A helical protein surface that mixes charged side chains with greasy ones poses a double problem: a binder has to cover the hydrophobic groups while leaving nearby charges either a partner or access to water. The surface here belongs to the UPF0122 protein of Fusobacterium animalis, and the binder is a 113-residue nanobody.

The target sequence is: MILDKFVEIANLFEIYSSLLSEKQKEYLEDHFENDLSLSEIAKNNNVSRQAIYDNIKRGIALLYDYEDKLKFYQIKKT

The starting design is: QVQLQESGGGLVQPGGSLRLSCAASGTIDGMYFAGWYRQAPGKERELVASIDMRSSTSYAESVEGRFTISRDNVKNTLYLQMNSLKPEDTAMYYCRDFLNDSWGQGTQVTVSS

Predicted starting complex, target first:
Amino acid sequence: MILDKFVEIANLFEIYSSLLSEKQKEYLEDHFENDLSLSEIAKNNNVSRQAIYDNIKRGIALLYDYEDKLKFYQIKKT
Amino acid sequence: QVQLQESGGGLVQPGGSLRLSCAASGTIDGMYFAGWYRQAPGKERELVASIDMRSSTSYAESVEGRFTISRDNVKNTLYLQMNSLKPEDTAMYYCRDFLNDSWGQGTQVTVSS
């Protein structure tokens, strides 16, 4: 059940990651694909945890916005 | 940095209802990806309900139709309305903010005749 929601984000990332900024792509990959915590990502990048959180949140929001407009994930599912 | 506090648990008879609350505090601008878990004695913690950024909800089959997850982003609070409660719903209930990777301490729900 929780995995279903993360699978959705992972699929959207696969489809739309090239449209994200380089940092958004890196942080989302670190968190969702490589299982790094926000604190670990922050330490690795010498930035605050809040900065990582904000970037990841914006990245996920962009993935959903792209899907609302383009619907490539919806088409791929069917 | 985000603190989660569950409340609303208690003892209830079968068929009864409870509404759990999870208040978020600290550095918080909303609960955008969140859910409720439960853990009965001797069992693994299981996800029972979730809600995403788009307010799309998902439920475990054992609770679908009886439980309703919702959220109030003004109050930074997550809710679980539990209706038609059964003894097998007895568990410690935890809220989780998936994006902040935060857990609450839990609130006990006991359903017994």

Structures and outcomes are all computed rather than measured, with each change in binding reflecting how a structure prediction model rates the interface. Numbering runs sequentially along each chain and follows no antibody scheme. Mutations are always in the binder and are made on the working design, the best so far, which at first is the starting one.

What does N100→S do in CDR3, the third binding loop? It is expected to hurt binding. The binder's N100 rests against target Y53 and hydrogen-bonds to target R49 through both backbone and side chain. With serine, the model cannot place the binder reliably, so the contacts leave the cause open.

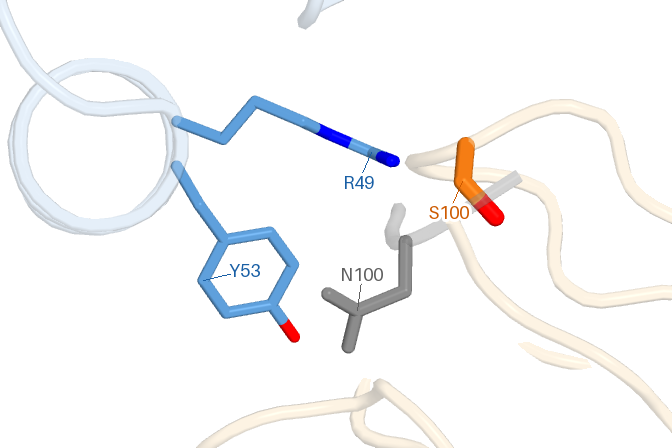
N100→S is shown with the old side chain in gray, the new one in orange, and target R49 and Y53 in blue. Throughout, dashed lines are the polar contacts of just the one model drawn; the description keeps to bonds found in a majority of the models.

How does N100→T compare? Predicted binding stays about the same, and the working design keeps asparagine. Threonine retains the backbone bond to target R49 and the packing against target Y53. The side-chain hydrogen bond disappears, which suggests it is dispensable.

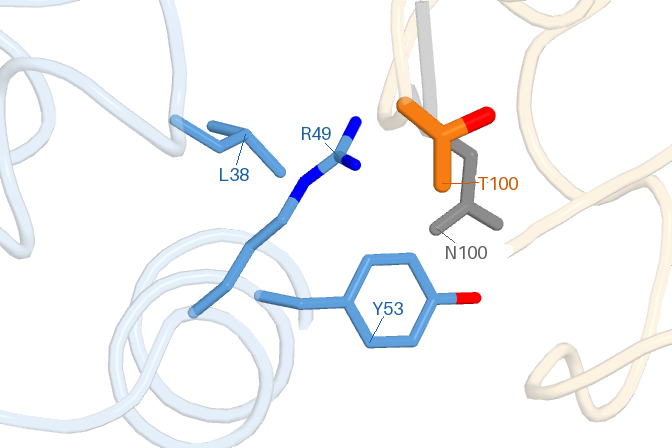
N100→T appears with target L38, R49 and Y53.

What if M53→L in CDR2 joins L99→Y and N100→Y in CDR3? This design is less likely to bind, by the model. The binder's M53 normally lies against target K57, I60 and A61, while its L99 meets target Y53 and K57. Two added rings could crowd CDR3, but no dependable structure emerges and no single mutation can be blamed.

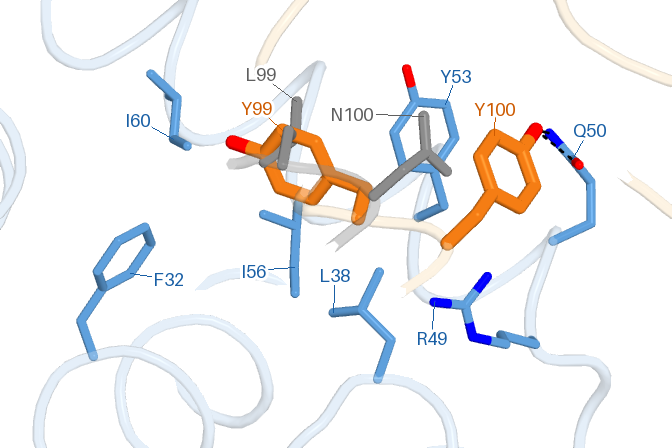
L99→Y and N100→Y are drawn among target residues including R49, Y53, I56 and I60.

And M53→D on its own? It is predicted to impair binding, and the binder's placement becomes uncertain. Although target K57 offers a positive charge, aspartate is probably a poor substitute for methionine against nonpolar target I60 and A61.

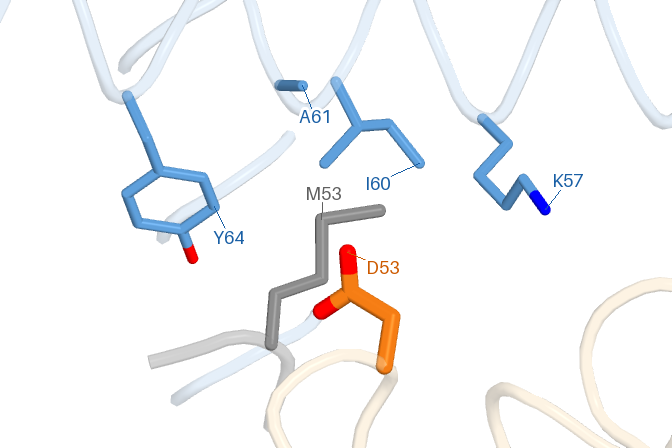
M53→D is shown beside target K57, I60, A61 and Y64.

Does T57→E in CDR2 matter? The model sees little difference, and the mutation is left behind. Threonine only grazes target K5, and glutamate finds no lasting contact despite its complementary charge.

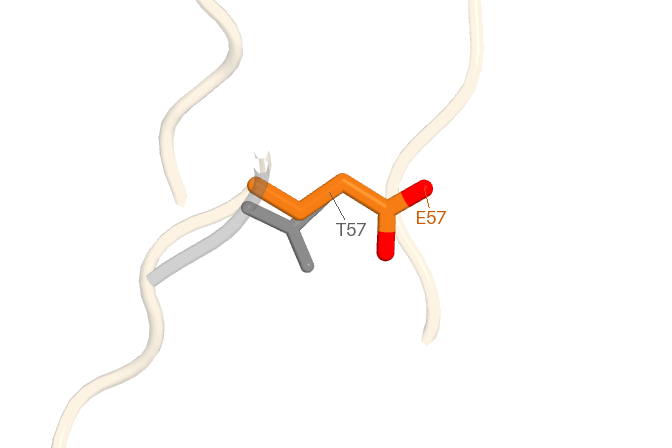
T57→E is shown with no target residue close enough to draw.

What comes of Y32→Q in CDR1? Binding is expected to hold about level, so tyrosine stays. Its packing against target K57 gives way to glutamine's light touch on target Y53 and K57. Elsewhere, binder D29 gains a backbone hydrogen bond to target Y53 while binder L99 loses contact with target K57, changes that may offset each other.

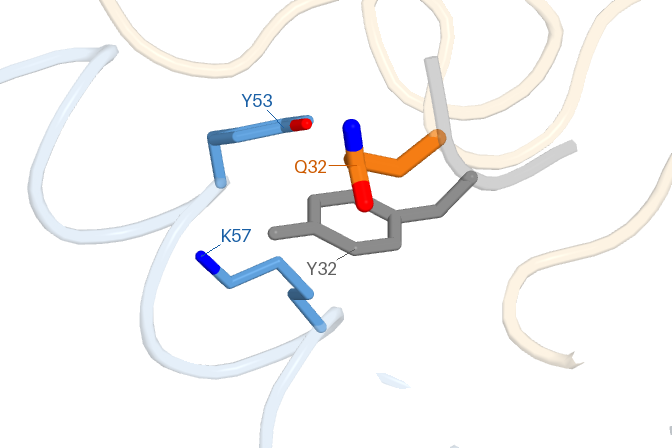
Y32→Q appears beside target Y53 and K57.

How about a larger ring in CDR2, with Y59→W? The prediction hardly moves, and the working design stands. Tyrosine has no steady target contact, whereas tryptophan makes a backbone-to-backbone hydrogen bond with target I2, and binder L99 picks up target I56. Extra contacts do not always make a better design.

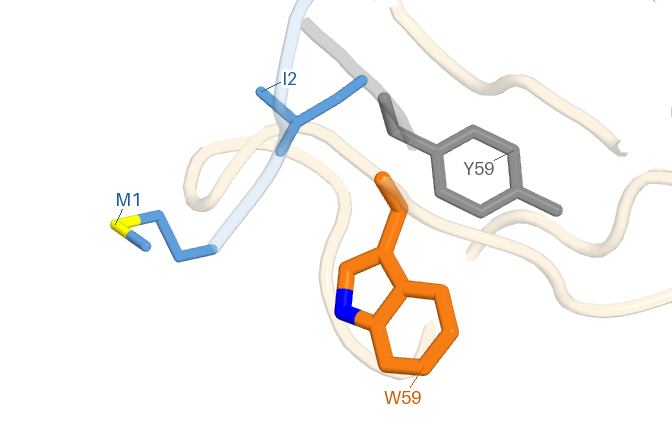
Y59→W is drawn with target M1 and I2.

What happens with S50→D, also in CDR2? The model makes this design less likely to bind. Serine just brushes target K5, and the aspartate version has no trustworthy bound arrangement. There may be too little room or water here for a carboxylate, even near a lysine.

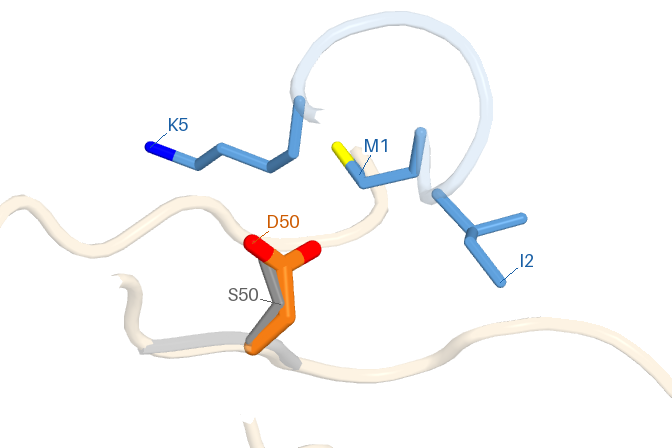
S50→D is laid onto the earlier design's pose, near target M1, I2 and K5.

What is the effect of G30→R in CDR1? It is expected to hurt. Glycine makes only glancing contact with target Y53, and arginine leaves the complex poorly defined. The loop may need glycine's small size or flexibility, or may not tolerate the added charge.

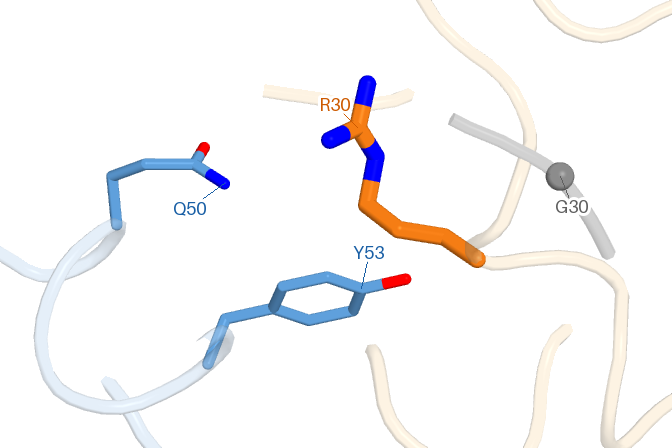
G30→R is overlaid on the earlier design's pose, with target Q50 and Y53.

How do Y32→D, D52→G and R96→M, one in each loop, fare together? They are predicted to impair binding. They remove a ring that lies against target K57, a salt bridge to target K5 and an arginine that skims target I2. The model settles on no clear complex, and the three effects cannot be separated.

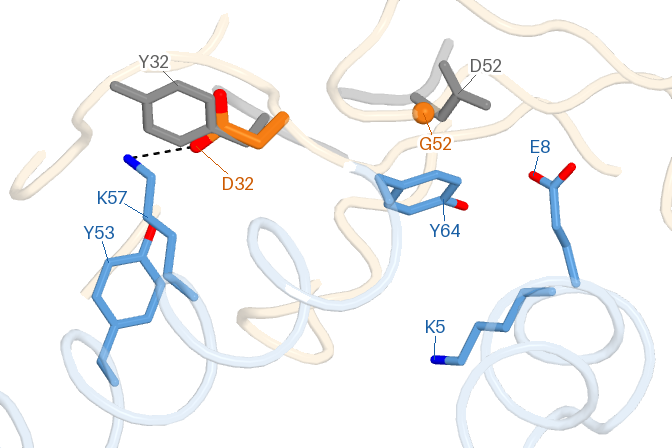
Y32→D and D52→G appear with target K5, E8, Y53, K57 and Y64.

Does exchanging positive side chains in CDR2, with R54→K, change anything? Expected binding is much the same, and arginine is retained. Lysine preserves the packing on target Y64 and the salt bridge to target D68, and adds a bridge to target D65, while binder R96 gains contact with target F6. Either long, positive side chain seems to serve.

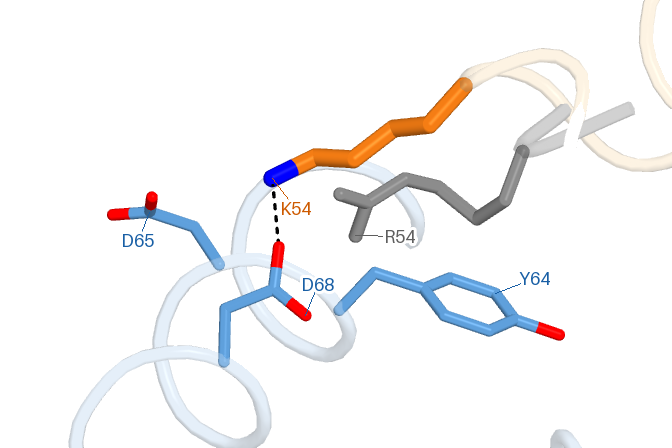
R54→K is shown with target Y64, D65 and D68.

What about D29→L in CDR1 with S50→Y and Y59→N in CDR2? Binding becomes less likely, by the model, which finds no convincing placement. Leucine cannot reproduce aspartate's salt bridge to target K57, and tyrosine adds bulk near target K5, while binder position 59 has no steady contact to lose. Which mutation matters is unresolved.

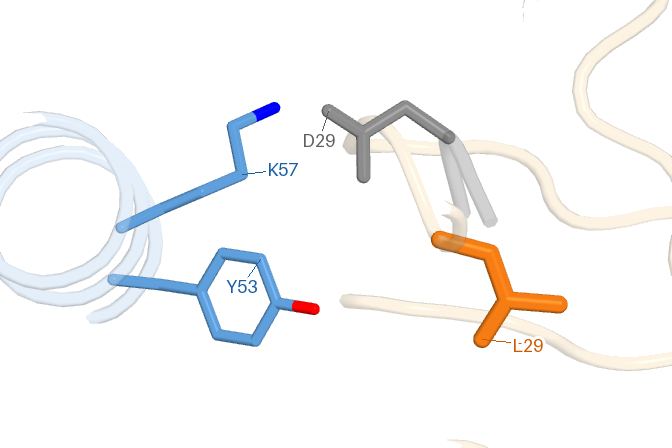
D29→L is drawn beside target Y53 and K57.

Where do G26→H in CDR1, S56→Y in CDR2 and N100→A in CDR3 lead? Together they are predicted to improve binding, and all three enter the working design. Histidine packs against target Y53, where glycine had no stable contact. Tyrosine gives up serine's hydrogen bond to target K5, and alanine keeps the backbone bond to target R49 and the contact with target Y53.

The binder also shifts. Its T27 now touches target Y53 and hydrogen-bonds to target D54 and K57, and its D52 moves away from the like charge of target E8. Meanwhile binder F33 loses target I9, and binder F98 loses target F6. Closer engagement of CDR1 may explain the gain, though no one mutation can take the credit.

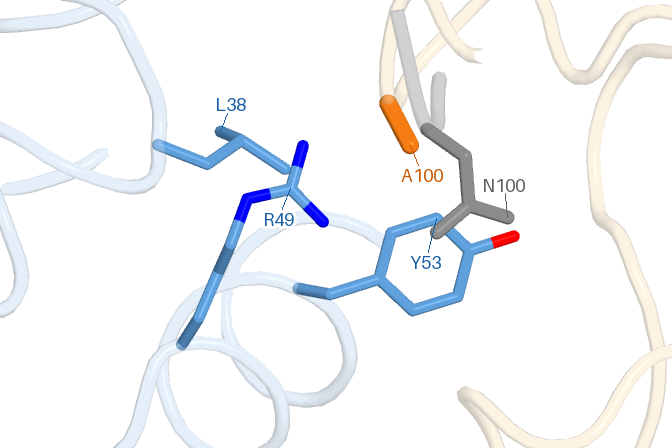
N100→A appears with target L38, R49 and Y53.

What does Y32→I do in this CDR1? It is expected to help and is carried forward. Isoleucine keeps tyrosine's packing against target K57 and I60, without the backbone hydrogen bond to target Y53. Binder D29 loses both its salt bridge to target K57 and an unfavorable approach to target D54. A compact hydrophobic group may fit better against target I60 and the lysine's carbon chain, although the contacts alone do not settle this.

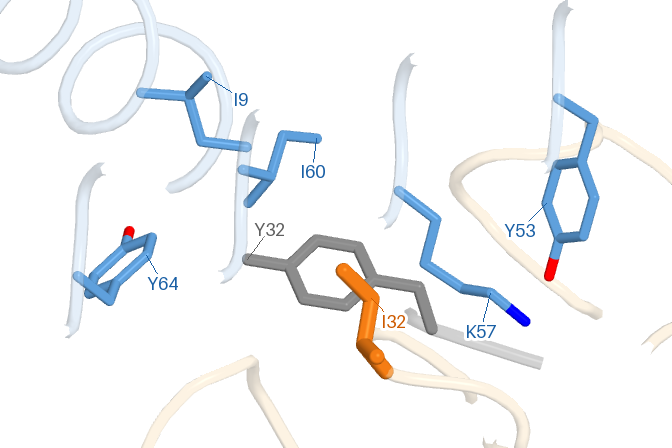
Y32→I is shown among target I9, Y53, K57, I60 and Y64.

How does CDR3 respond to L99→A? The design is far less likely to bind, by the model, and has no reliable bound structure. In the working design, this leucine reaches target Y53, I56, K57 and I60. Alanine is probably too short to cover that largely hydrophobic patch.

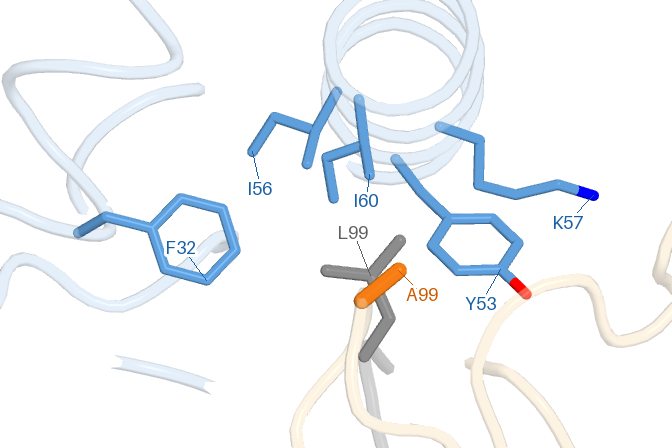
L99→A is drawn with target F32, Y53, I56, K57 and I60.

And R54→K in CDR2 combined with F98→A and L99→R in CDR3? The set is predicted to impair binding severely, leaving the binder's position uncertain. It strips away the ring that meets target I2 and puts a charge where leucine covers target I56 and I60. Since R54→K alone is neutral in the starting design, the CDR3 pair is the likelier cause.

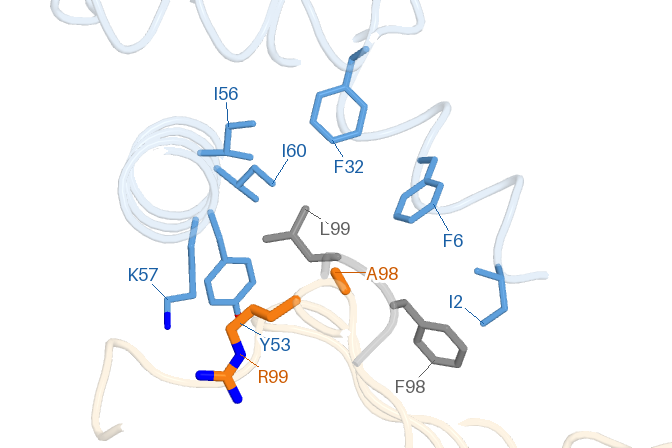
L99→R and F98→A are laid onto the earlier design's pose, with target residues including I2, F6, I56 and I60.

What does F98→T do by itself? It is expected to hurt a great deal. Phenylalanine sits against target I2, whereas threonine makes no lasting contact and the binder shifts. Binder L47 gains target M1 and binder M53 gains target I60 and A61, but CDR1 loses polar links to target D54, K57 and R58. The ring may help orient the whole nanobody.

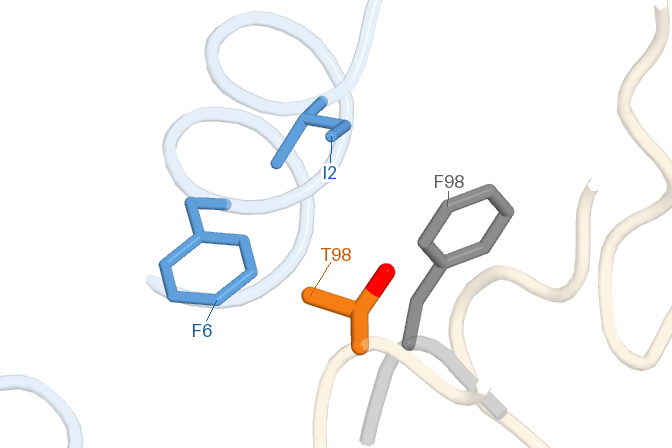
F98→T appears beside target I2 and F6.

What follows from T27→V, which swaps a hydroxyl for a methyl in CDR1? The design is more likely to bind, by the model, and becomes the working design. Threonine's hydrogen bonds to target D54 and K57 give way to packing on target Y53, and binder D29 loses a salt bridge to target R58. Exposed polar bonds compete with water, so covering the ring may be worth more.

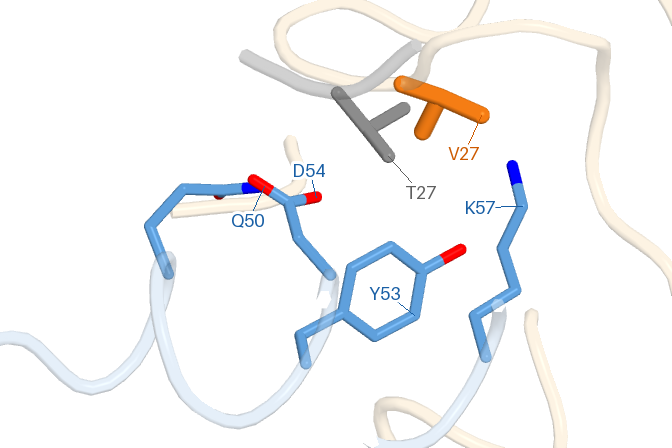
T27→V is shown with target Q50, Y53, D54 and K57.

Does one extra carbon in CDR2, from D52→E, make a difference? It is predicted to impair binding sharply, so aspartate stays. Glutamate still lies against target K5 but loses the salt bridge. Binder V2, V27 and M53 also lose contacts with target Q50, Y53 and I9, respectively. The acid's reach appears to matter as well as its charge.

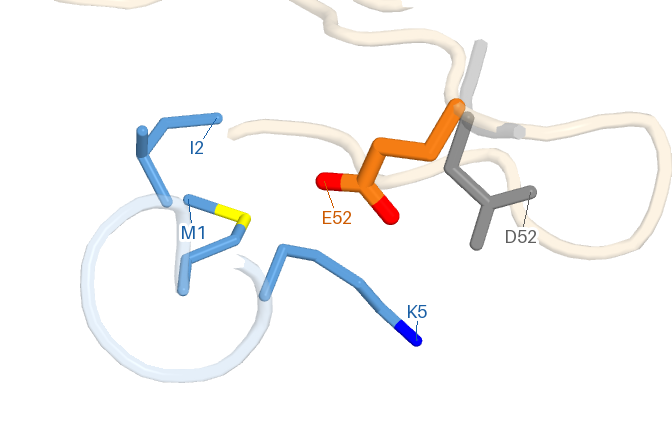
D52→E is drawn with target M1, I2 and K5.

The best design overall carries G26→H, T27→V, Y32→I, S56→Y and N100→A. By the model, it is far more likely to bind than the starting design, and its interface is predicted with confidence.

Its sequence is: QVQLQESGGGLVQPGGSLRLSCAASHVIDGMIFAGWYRQAPGKERELVASIDMRSYTSYAESVEGRFTISRDNVKNTLYLQMNSLKPEDTAMYYCRDFLADSWGQGTQVTVSS

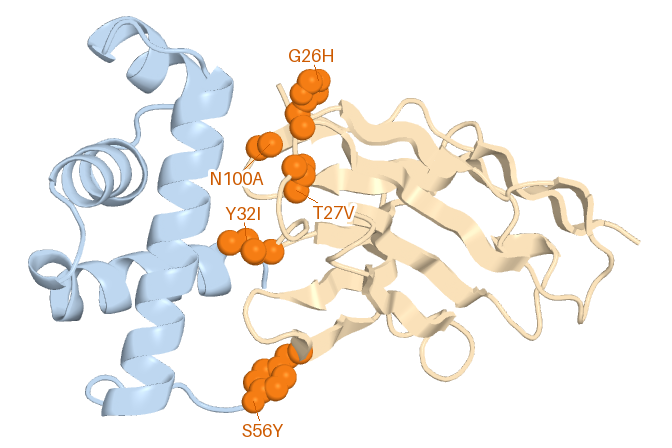
The whole final complex shows the target in pale blue and the binder in pale orange, with side chains that differ from the start as orange spheres.

The predictions favor a binder that gives hydrophobic cover to target Y53, I56, I60 and the carbon chain of K57. Binder L99 spans that patch, with a compact I32 alongside, while binder H26, V27 and A100 gather around target Y53. On the target's N-terminal helix, binder F33 and F98 lay aromatic rings against I2, and binder M53 provides a nonpolar link between target I9 and Y64.

Around this core, the predictions favor a short acid at binder position 52 for target K5, a long positive side chain at binder position 54 for target Y64 and D68, and backbone hydrogen bonds to target R49, Q50 and K57. In the binder, they argue against shrinking L99 or F98, lengthening D52, or placing aspartate at 50 or 53, arginine at 30 or serine at 100. An opposite charge nearby on the target is not reason enough to add a charged side chain.